Interviewer: An arginine on a loop of this CspA-family cold shock protein reaches between both chains of an antibody Fv, and that is where I begin.

The target: MERNFIAEEIRKGDITQIDFENGQGIIIDENGQDIHFQLGDVDDQITLNSKITFEIELHERGLMAVNVKLEREEVKV

The starting Fv: VH: EVQLQQSGAEIVRSGASVKLSCAASGFNYHYELLHWVKQRPEQGLEWIGWIVLGLRMMAYAPKFQGKATMTADTSSNTAYLQLSRLTSEDTAVYFCNGPLNPFFGPETIYWGQGTTLTVSS VL: DVLMTQTPLSLPVSLGDQASISCRSSQSLLDSYGNTSLEWYLQKPGQSPKLLIYKVSNRASGVPDRFSGSGSGTDFTLKISRVEAEDLGVYYCFQIRGDRGTFGGGTKLEIK

Modelled complex:
Amino acid sequence: MERNFIAEEIRKGDITQIDFENGQGIIIDENGQDIHFQLGDVDDQITLNSKITFEIELHERGLMAVNVKLEREEVKV
Amino acid sequence: EVQLQQSGAEIVRSGASVKLSCAASGFNYHYELLHWVKQRPEQGLEWIGWIVLGLRMMAYAPKFQGKATMTADTSSNTAYLQLSRLTSEDTAVYFCNGPLNPFFGPETIYWGQGTTLTVSS
Amino acid sequence: DVLMTQTPLSLPVSLGDQASISCRSSQSLLDSYGNTSLEWYLQKPGQSPKLLIYKVSNRASGVPDRFSGSGSGTDFTLKISRVEAEDLGVYYCFQIRGDRGTFGGGTKLEIK
Repeated sequence: MERNFIAEEIRKGDITQIDFENGQGIIIDENGQDIHFQLGDVDDQITLNSKITFEIELHERGLMAVNVKLEREEVKV
Repeated sequence: EVQLQQSGAEIVRSGASVKLSCAASGFNYHYELLHWVKQRPEQGLEWIGWIVLGLRMMAYAPKFQGKATMTADTSSNTAYLQLSRLTSEDTAVYFCNGPLNPFFGPETIYWGQGTTLTVSS
Repeated sequence: DVLMTQTPLSLPVSLGDQASISCRSSQSLLDSYGNTSLEWYLQKPGQSPKLLIYKVSNRASGVPDRFSGSGSGTDFTLKISRVEAEDLGVYYCFQIRGDRGTFGGGTKLEIK
């Protein structure tokens, strides 16, 4: 239960790097801090400087951004 | 250039506590794991735990829960290892290490130079 | 916790020999993302350990190609094709599947 700890907070950031050869990228968060993500886990079309939301998941050697999505306007239904 | 600079050697009495430091430079460790490792004289490596400097996230090996306390100061990019209720079994070299960037950076992990702790009677 | 069993404890060699070191885990190191964080380190006397191999088979920066790693699941091997004097020291495997790491007990590579 404690092995894949996930911080549940939704965070905001900008895409600053994309490595298509290795399928990875870097987000800079609202505090100017870098976190990595994998392209294969992203459903939205993203580019450099895309504004996104993400969550943090613990992986074997570090933290990763997961559930990376383009930031959207709030929509009430 | 990335460096992990550890604090100097310590000689501390049995029963006391000590706080060792590992200062990172050349890299932002905010979302990265920094590991602590113990090596007793003439012995192998023992994993103590990891801490994420920018968050309240950490894990300890069961053997070190209650013995070791990891903390961090994000403004100085420094990790700390506090050892309590010292005994002769705590006499060891203590290392820190951390992944620089396993996805994009150089494919290596930097190690601090180690801090020798000697626990005296 | 994951136990790591490393064999042999001591491996005497002549310079130029091939050396092979085994590491076994008590459970599979394959994670749900298809990664296996199994690493090999060399510690020379009086020095900090240095990374040789990460993710089973990838050589770290600056590591000579005579070092190779292989294996999967629970069984892993480090091979040195032609041992040189600079390769002498203690080798450790390390795993970090999930949130907790474990070192193997070490293998001392030494001259016969």

What holds that arginine?

Designer: Arg61 forms a salt bridge with LC Glu39 and a hydrogen bond with HC His35. HC and LC mark the heavy and light chains, each numbered sequentially; unmarked residues are the target's. All structures and binding changes here are computed, with no measurement to confirm them.

Interviewer: How does HC L55F, M57L and F104I compare with the start?

Designer: It is predicted to fall short. In CDR-H2, HC Leu55 grazes Arg11 and HC Met57 rests on Phe5 and Leu63; in CDR-H3, HC Phe104 meets Gln24 and His36. The variant has no reliable pose, so the cause stays open.

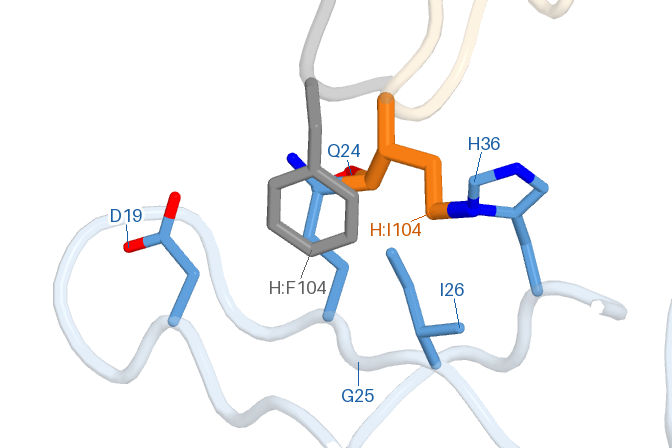
HC F104I near Gln24 and His36, with the old side chain gray, the new orange and target residues blue. These views use one predicted model apiece and draw its polar contacts as dashes; the text counts only contacts that most of the models share.

Interviewer: Should I worry about HC L55G with LC S37P?

Designer: Yes, binding is predicted to worsen, and the pose is uncertain. HC Leu55 brushes Arg11, Ile56 and Leu63, and LC Ser37 brushes Glu60. Glycine loosens a backbone and proline constrains it, so loop shape may suffer.

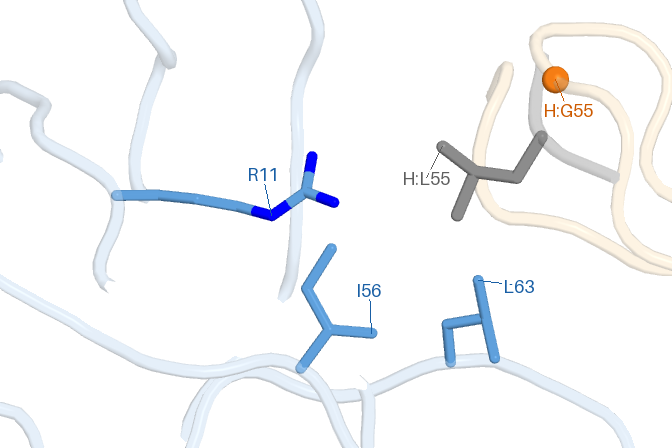
HC L55G beside Arg11, Ile56 and Leu63.

Interviewer: Would HC H30Y with LC G101A be an upgrade?

Designer: Yes, a predicted upgrade, and it becomes the working design. The CDR-H1 tyrosine lies against Gln33 as the histidine does, perhaps offering more surface. LC position 101 makes no lasting contact either way, and nearby contacts shift in both directions, so the gain has no clear explanation.

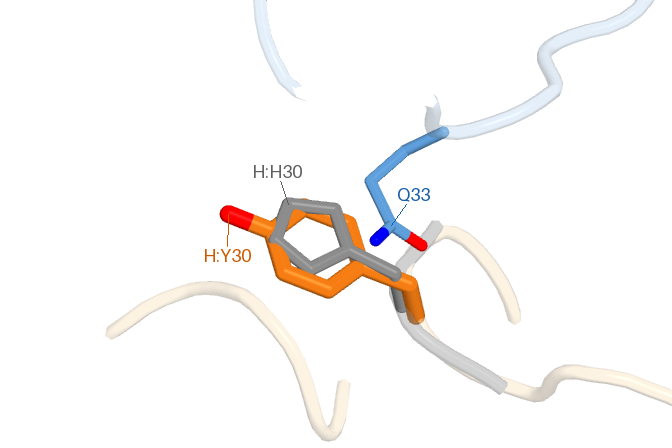
HC H30Y beside Gln33.

Interviewer: Does HC F103I with LC D99A weaken binding?

Designer: Yes, the prediction is weaker. HC position 103 trades Gln24 for His36 and Met64, and LC Ala99 in CDR-L3 reaches Phe5. LC Tyr33 loses its packing against Glu57, but neither substitution can be singled out.

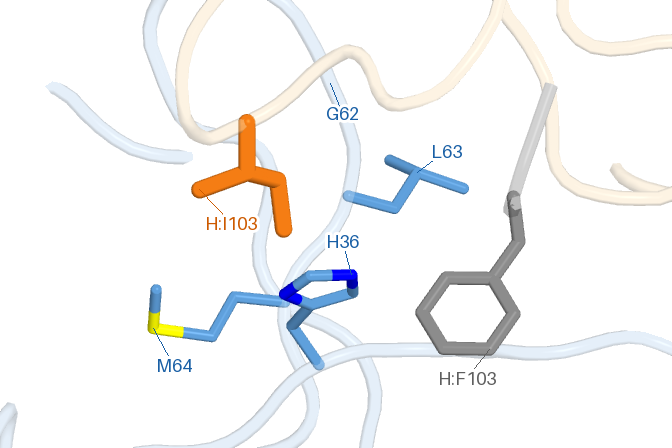
HC F103I near His36 and Met64, with the old binder laid onto the new pose.

Interviewer: Where does HC Y30H, L100R and F103P stand against the working design?

Designer: Far below it in predicted affinity, with no trustworthy pose. These positions touch Gln33, Arg61 and Gln24, respectively. An arginine beside Arg61 might be repelled, and proline could distort CDR-H3.

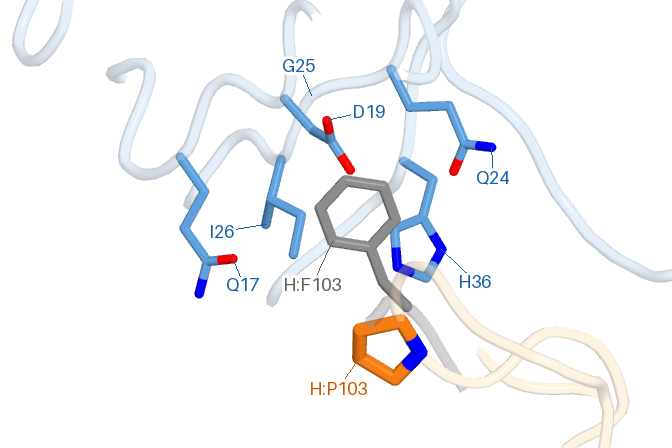
HC F103P near Gln24 and His36.

Interviewer: Could HC Y31R with L55R wreck binding?

Designer: Yes, the predicted loss is large, and no dependable pose emerges. HC Tyr31 hydrogen-bonds to Asp29 and nestles among Gln33, Asp34, Ile35, Ile56 and Leu63. Arginine probably suits that partly hydrophobic pocket poorly, and at HC position 55 it brings positive charge toward Arg11.

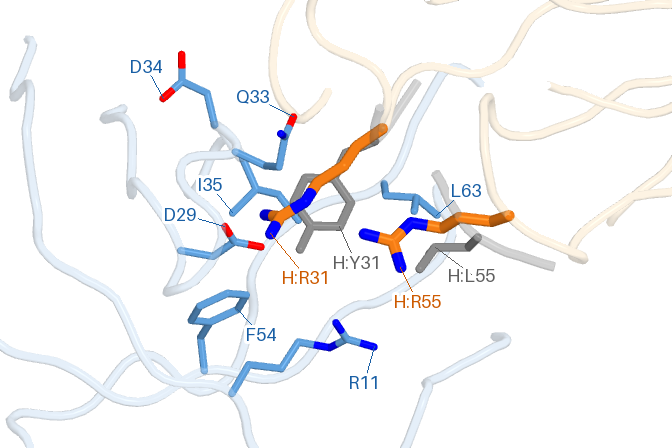
HC Y31R and L55R near Arg11, Asp29 and Leu63, with the variant laid onto the earlier pose.

Interviewer: Suppose we swap in LC F94T and D99E. An improvement?

Designer: No, a predicted downgrade. LC position 94 loses its light touch on Arg61, and the glutamate only skims Arg3, Phe5 and Leu58. The hydrogen bonds from HC His35 to Arg61 and LC Tyr33 to Glu57 disappear, suggesting that the phenylalanine may support its neighbors.

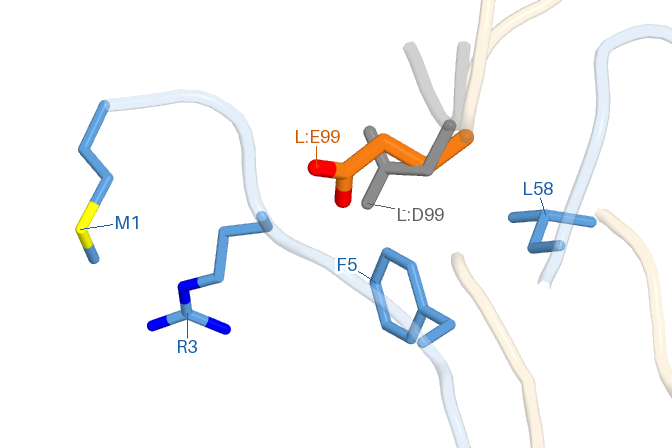
LC D99E near Arg3, Phe5 and Leu58.

Interviewer: Does HC Y31A with LC D99Y make a weaker binder?

Designer: Yes, far weaker by prediction, with no settled pose. LC Asp99 only grazes Leu58, whereas alanine removes the HC Tyr31 ring and its bond to Asp29. An emptied pocket is my likelier suspect, though the step doesn't isolate it.

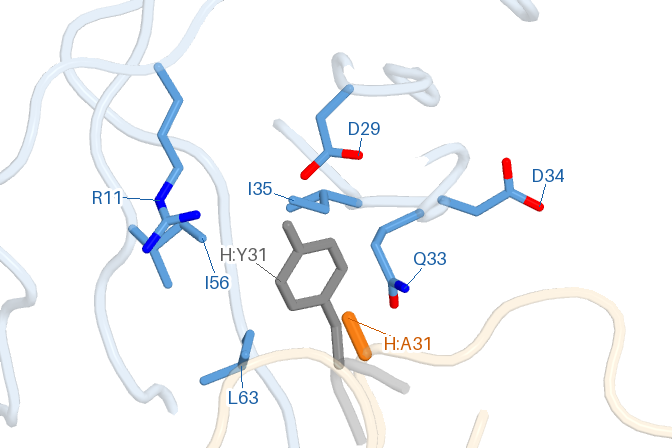
HC Y31A near Asp29, Ile35 and Leu63.

Interviewer: How does HC F104I with LC S37D and D99T compare?

Designer: It is predicted to trail the working design. HC Phe104 now sits on Asp19 and Ile26, and isoleucine loses that hold. LC Asp37 brings negative charge against Glu60. Both plausibly outweigh the contact LC Thr99 gains with Phe5.

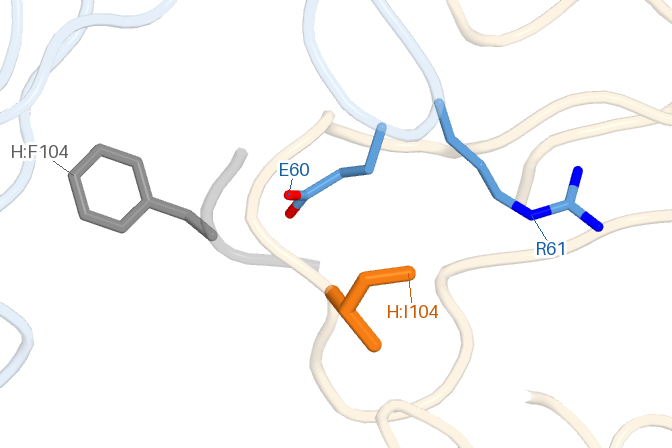
HC F104I with Glu60 and Arg61, the old binder laid onto the new pose.

Interviewer: Is HC F103R with F104W cause for concern?

Designer: No, it seems to leave predicted binding alone, and the working design stays. The arginine gives up Gln24 and just brushes His36, while the tryptophan covers Asp19 and Gln24. The larger ring may make up for its neighbor.

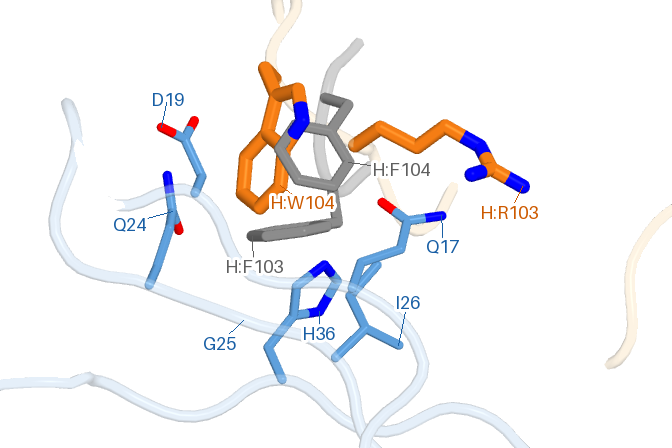
HC F103R and F104W near Asp19, Gln24 and His36.

Interviewer: Would HC P99L with LC Y33R be an upgrade?

Designer: Yes, in the predictions, and both carry forward. HC Leu99 presses against Arg61, which proline hardly reaches. In CDR-L1, LC position 33 exchanges contacts with Asn4 and Glu57 for packing on His59 and a salt bridge to Glu60, a natural match for this acidic stretch. Arg61 also switches its hydrogen bond from HC His35 to HC Asn97.

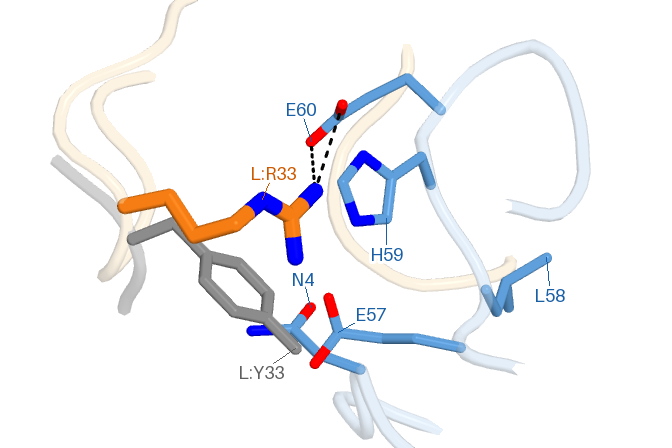
LC Y33R near Glu57, His59 and Glu60.

Interviewer: Does HC F103P with LC R33Y weaken it?

Designer: Yes, weaker binding is expected. HC Phe103 now spreads across the strands from Gln17 to Asp19 and Gln24 to Ile26; proline keeps only Gln17. The tyrosine regains its hydrogen bond to Glu57 but forfeits the Glu60 salt bridge. Either loss could matter.

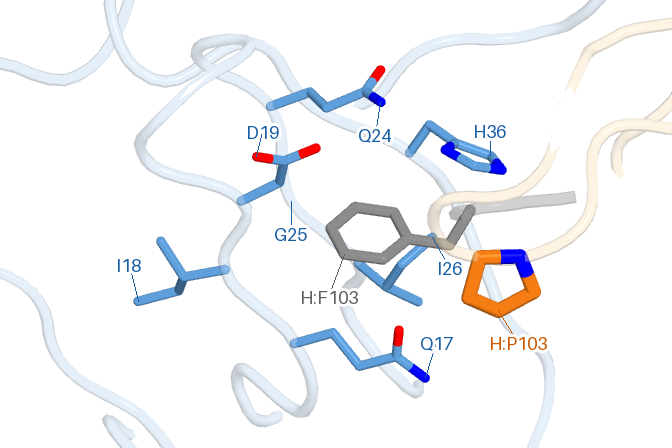
HC F103P near Gln17, Asp19 and Ile26.

Interviewer: How does HC Y30H and L33V with LC R33Y measure up?

Designer: It falls short in the predictions. The histidine keeps Gln33, even adding a backbone hydrogen bond, but the shorter valine no longer reaches Leu58. The Glu60 salt bridge goes again, as does the backbone bond between HC Tyr31 and Leu63.

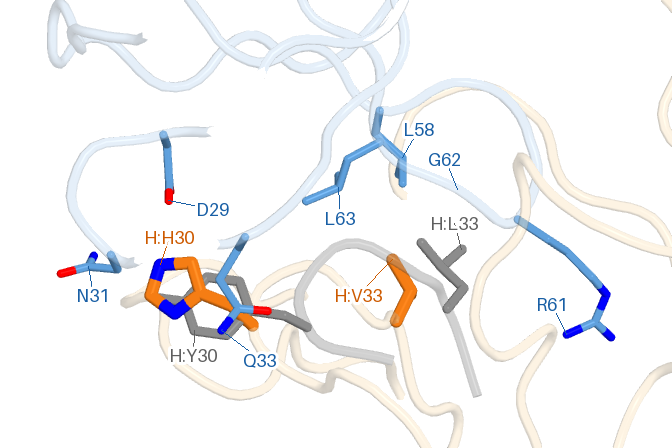
HC L33V and Y30H near Leu58, Arg61 and Gln33.

Interviewer: Should I fear for binding with HC L55E, L100Y and F103I?

Designer: No, they are predicted to enhance it, giving a new working design. HC Glu55 turns a glancing contact into a salt bridge with Arg11 and packs against Ile56 and Leu63, while HC Tyr31 gains a hydrogen bond to Arg11. HC Ile103 covers the same strands as phenylalanine, and HC Tyr100 has no stable contact. The charge pairing is the likeliest contributor, though it isn't tested alone.

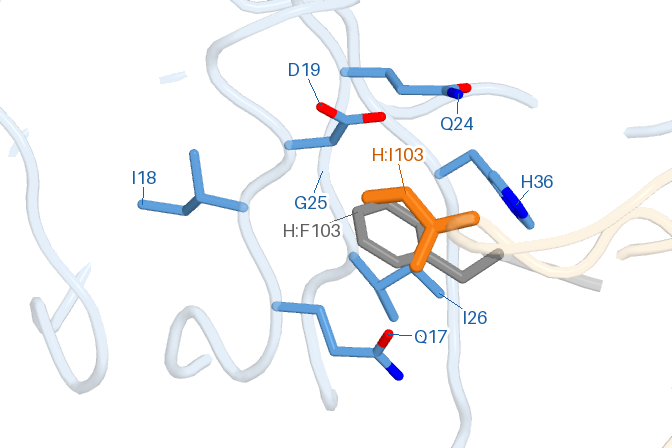
HC F103I near Gln17, Asp19, Gln24 and Ile26.

Interviewer: Suppose we add HC Y30L with LC N35L and D99Q. Better?

Designer: No, a computed downgrade. HC Leu30 still meets Gln33, LC Gln99 still skims Leu58, and LC position 35 loses only a faint touch on Glu60. These contacts don't account for the drop.

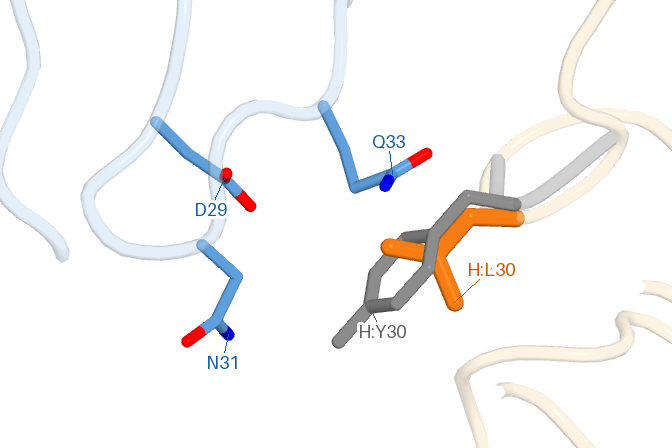
HC Y30L near Asp29, Asn31 and Gln33.

Interviewer: Does HC Y31D, V52T and N101L make it weaker?

Designer: Yes, the modelled binding is weaker. The aspartate bonds to His36 but loses tyrosine's bonds to Arg11 and Asp29 and most of its packing, and HC Glu55 ends up near the like-charged Asp29. HC Thr52 keeps Leu63 and HC Leu101 keeps His36, so suspicion falls on the missing ring.

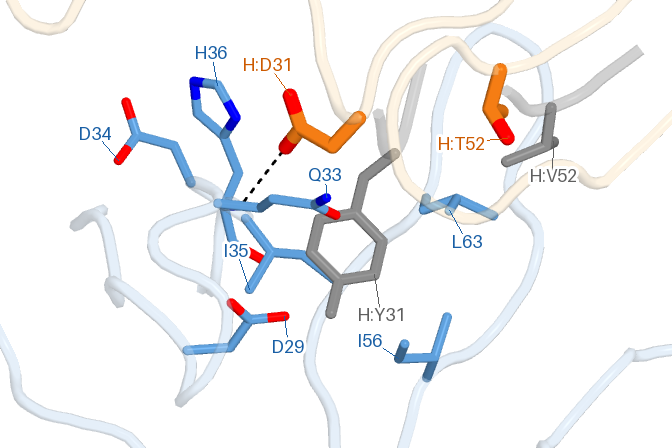
HC Y31D and V52T near Asp29, His36 and Leu63.

Interviewer: How does HC L33V with LC S32D and R33I compare?

Designer: It is predicted to do worse. Valine again loses Leu58, and LC position 32 stays out of steady contact. Isoleucine cannot replace the salt bridges LC Arg33 now makes with Glu57 and Glu60, and merely brushes His59.

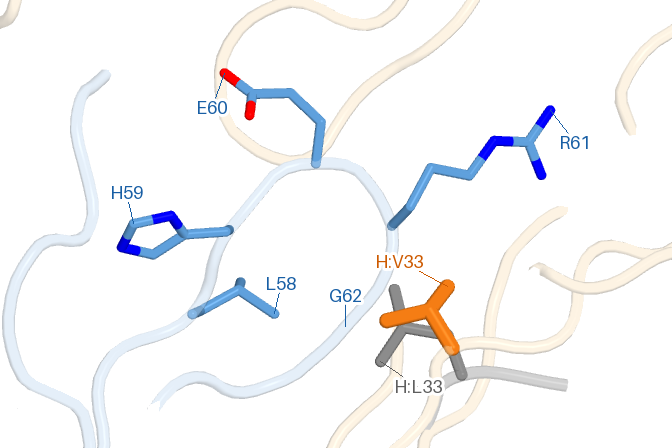
HC L33V near Leu58, Arg61 and Gly62.

Interviewer: Which design comes out best overall?

Designer: The one carrying HC H30Y, L55E, P99L, L100Y and F103I with LC Y33R and G101A. Its modelled interface is confident, and it is predicted to bind far better than the start.

Its sequence: VH: EVQLQQSGAEIVRSGASVKLSCAASGFNYYYELLHWVKQRPEQGLEWIGWIVLGERMMAYAPKFQGKATMTADTSSNTAYLQLSRLTSEDTAVYFCNGLYNPIFGPETIYWGQGTTLTVSS VL: DVLMTQTPLSLPVSLGDQASISCRSSQSLLDSRGNTSLEWYLQKPGQSPKLLIYKVSNRASGVPDRFSGSGSGTDFTLKISRVEAEDLGVYYCFQIRGDRATFGGGTKLEIK

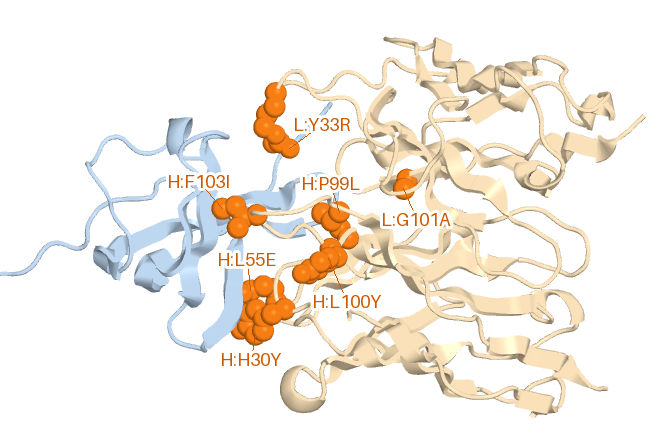
The final complex, target pale blue and binder pale orange, with changed side chains as orange spheres.

Interviewer: What does this target want from a binder?

Designer: The predictions favor an enclosed Arg61, with LC Glu39 supplying the opposite charge, HC Asn97 and LC Tyr41 the hydrogen bonds, and HC Leu33, HC Leu99, HC Ile109 and LC Ile96 the nonpolar walls. They favor tyrosine at HC position 31, where the ring packs and the hydroxyl can hydrogen-bond, and matched charges on the flanks: HC Glu55 for Arg11, and LC Arg33 for Glu57 and Glu60.

HC Trp50, HC Val52 and HC Met57 give hydrophobic cover to Leu58, Leu63 and Phe5. On the strands around Asp19 and Gln24, the best design places isoleucine at HC position 103 and an aromatic ring beside it.

They disfavor removing the HC Tyr31 ring, shortening HC Leu33, putting proline at HC position 103, and adding like charge near Arg11, Glu60 or Arg61. Since every step combines substitutions, each preference remains an inference.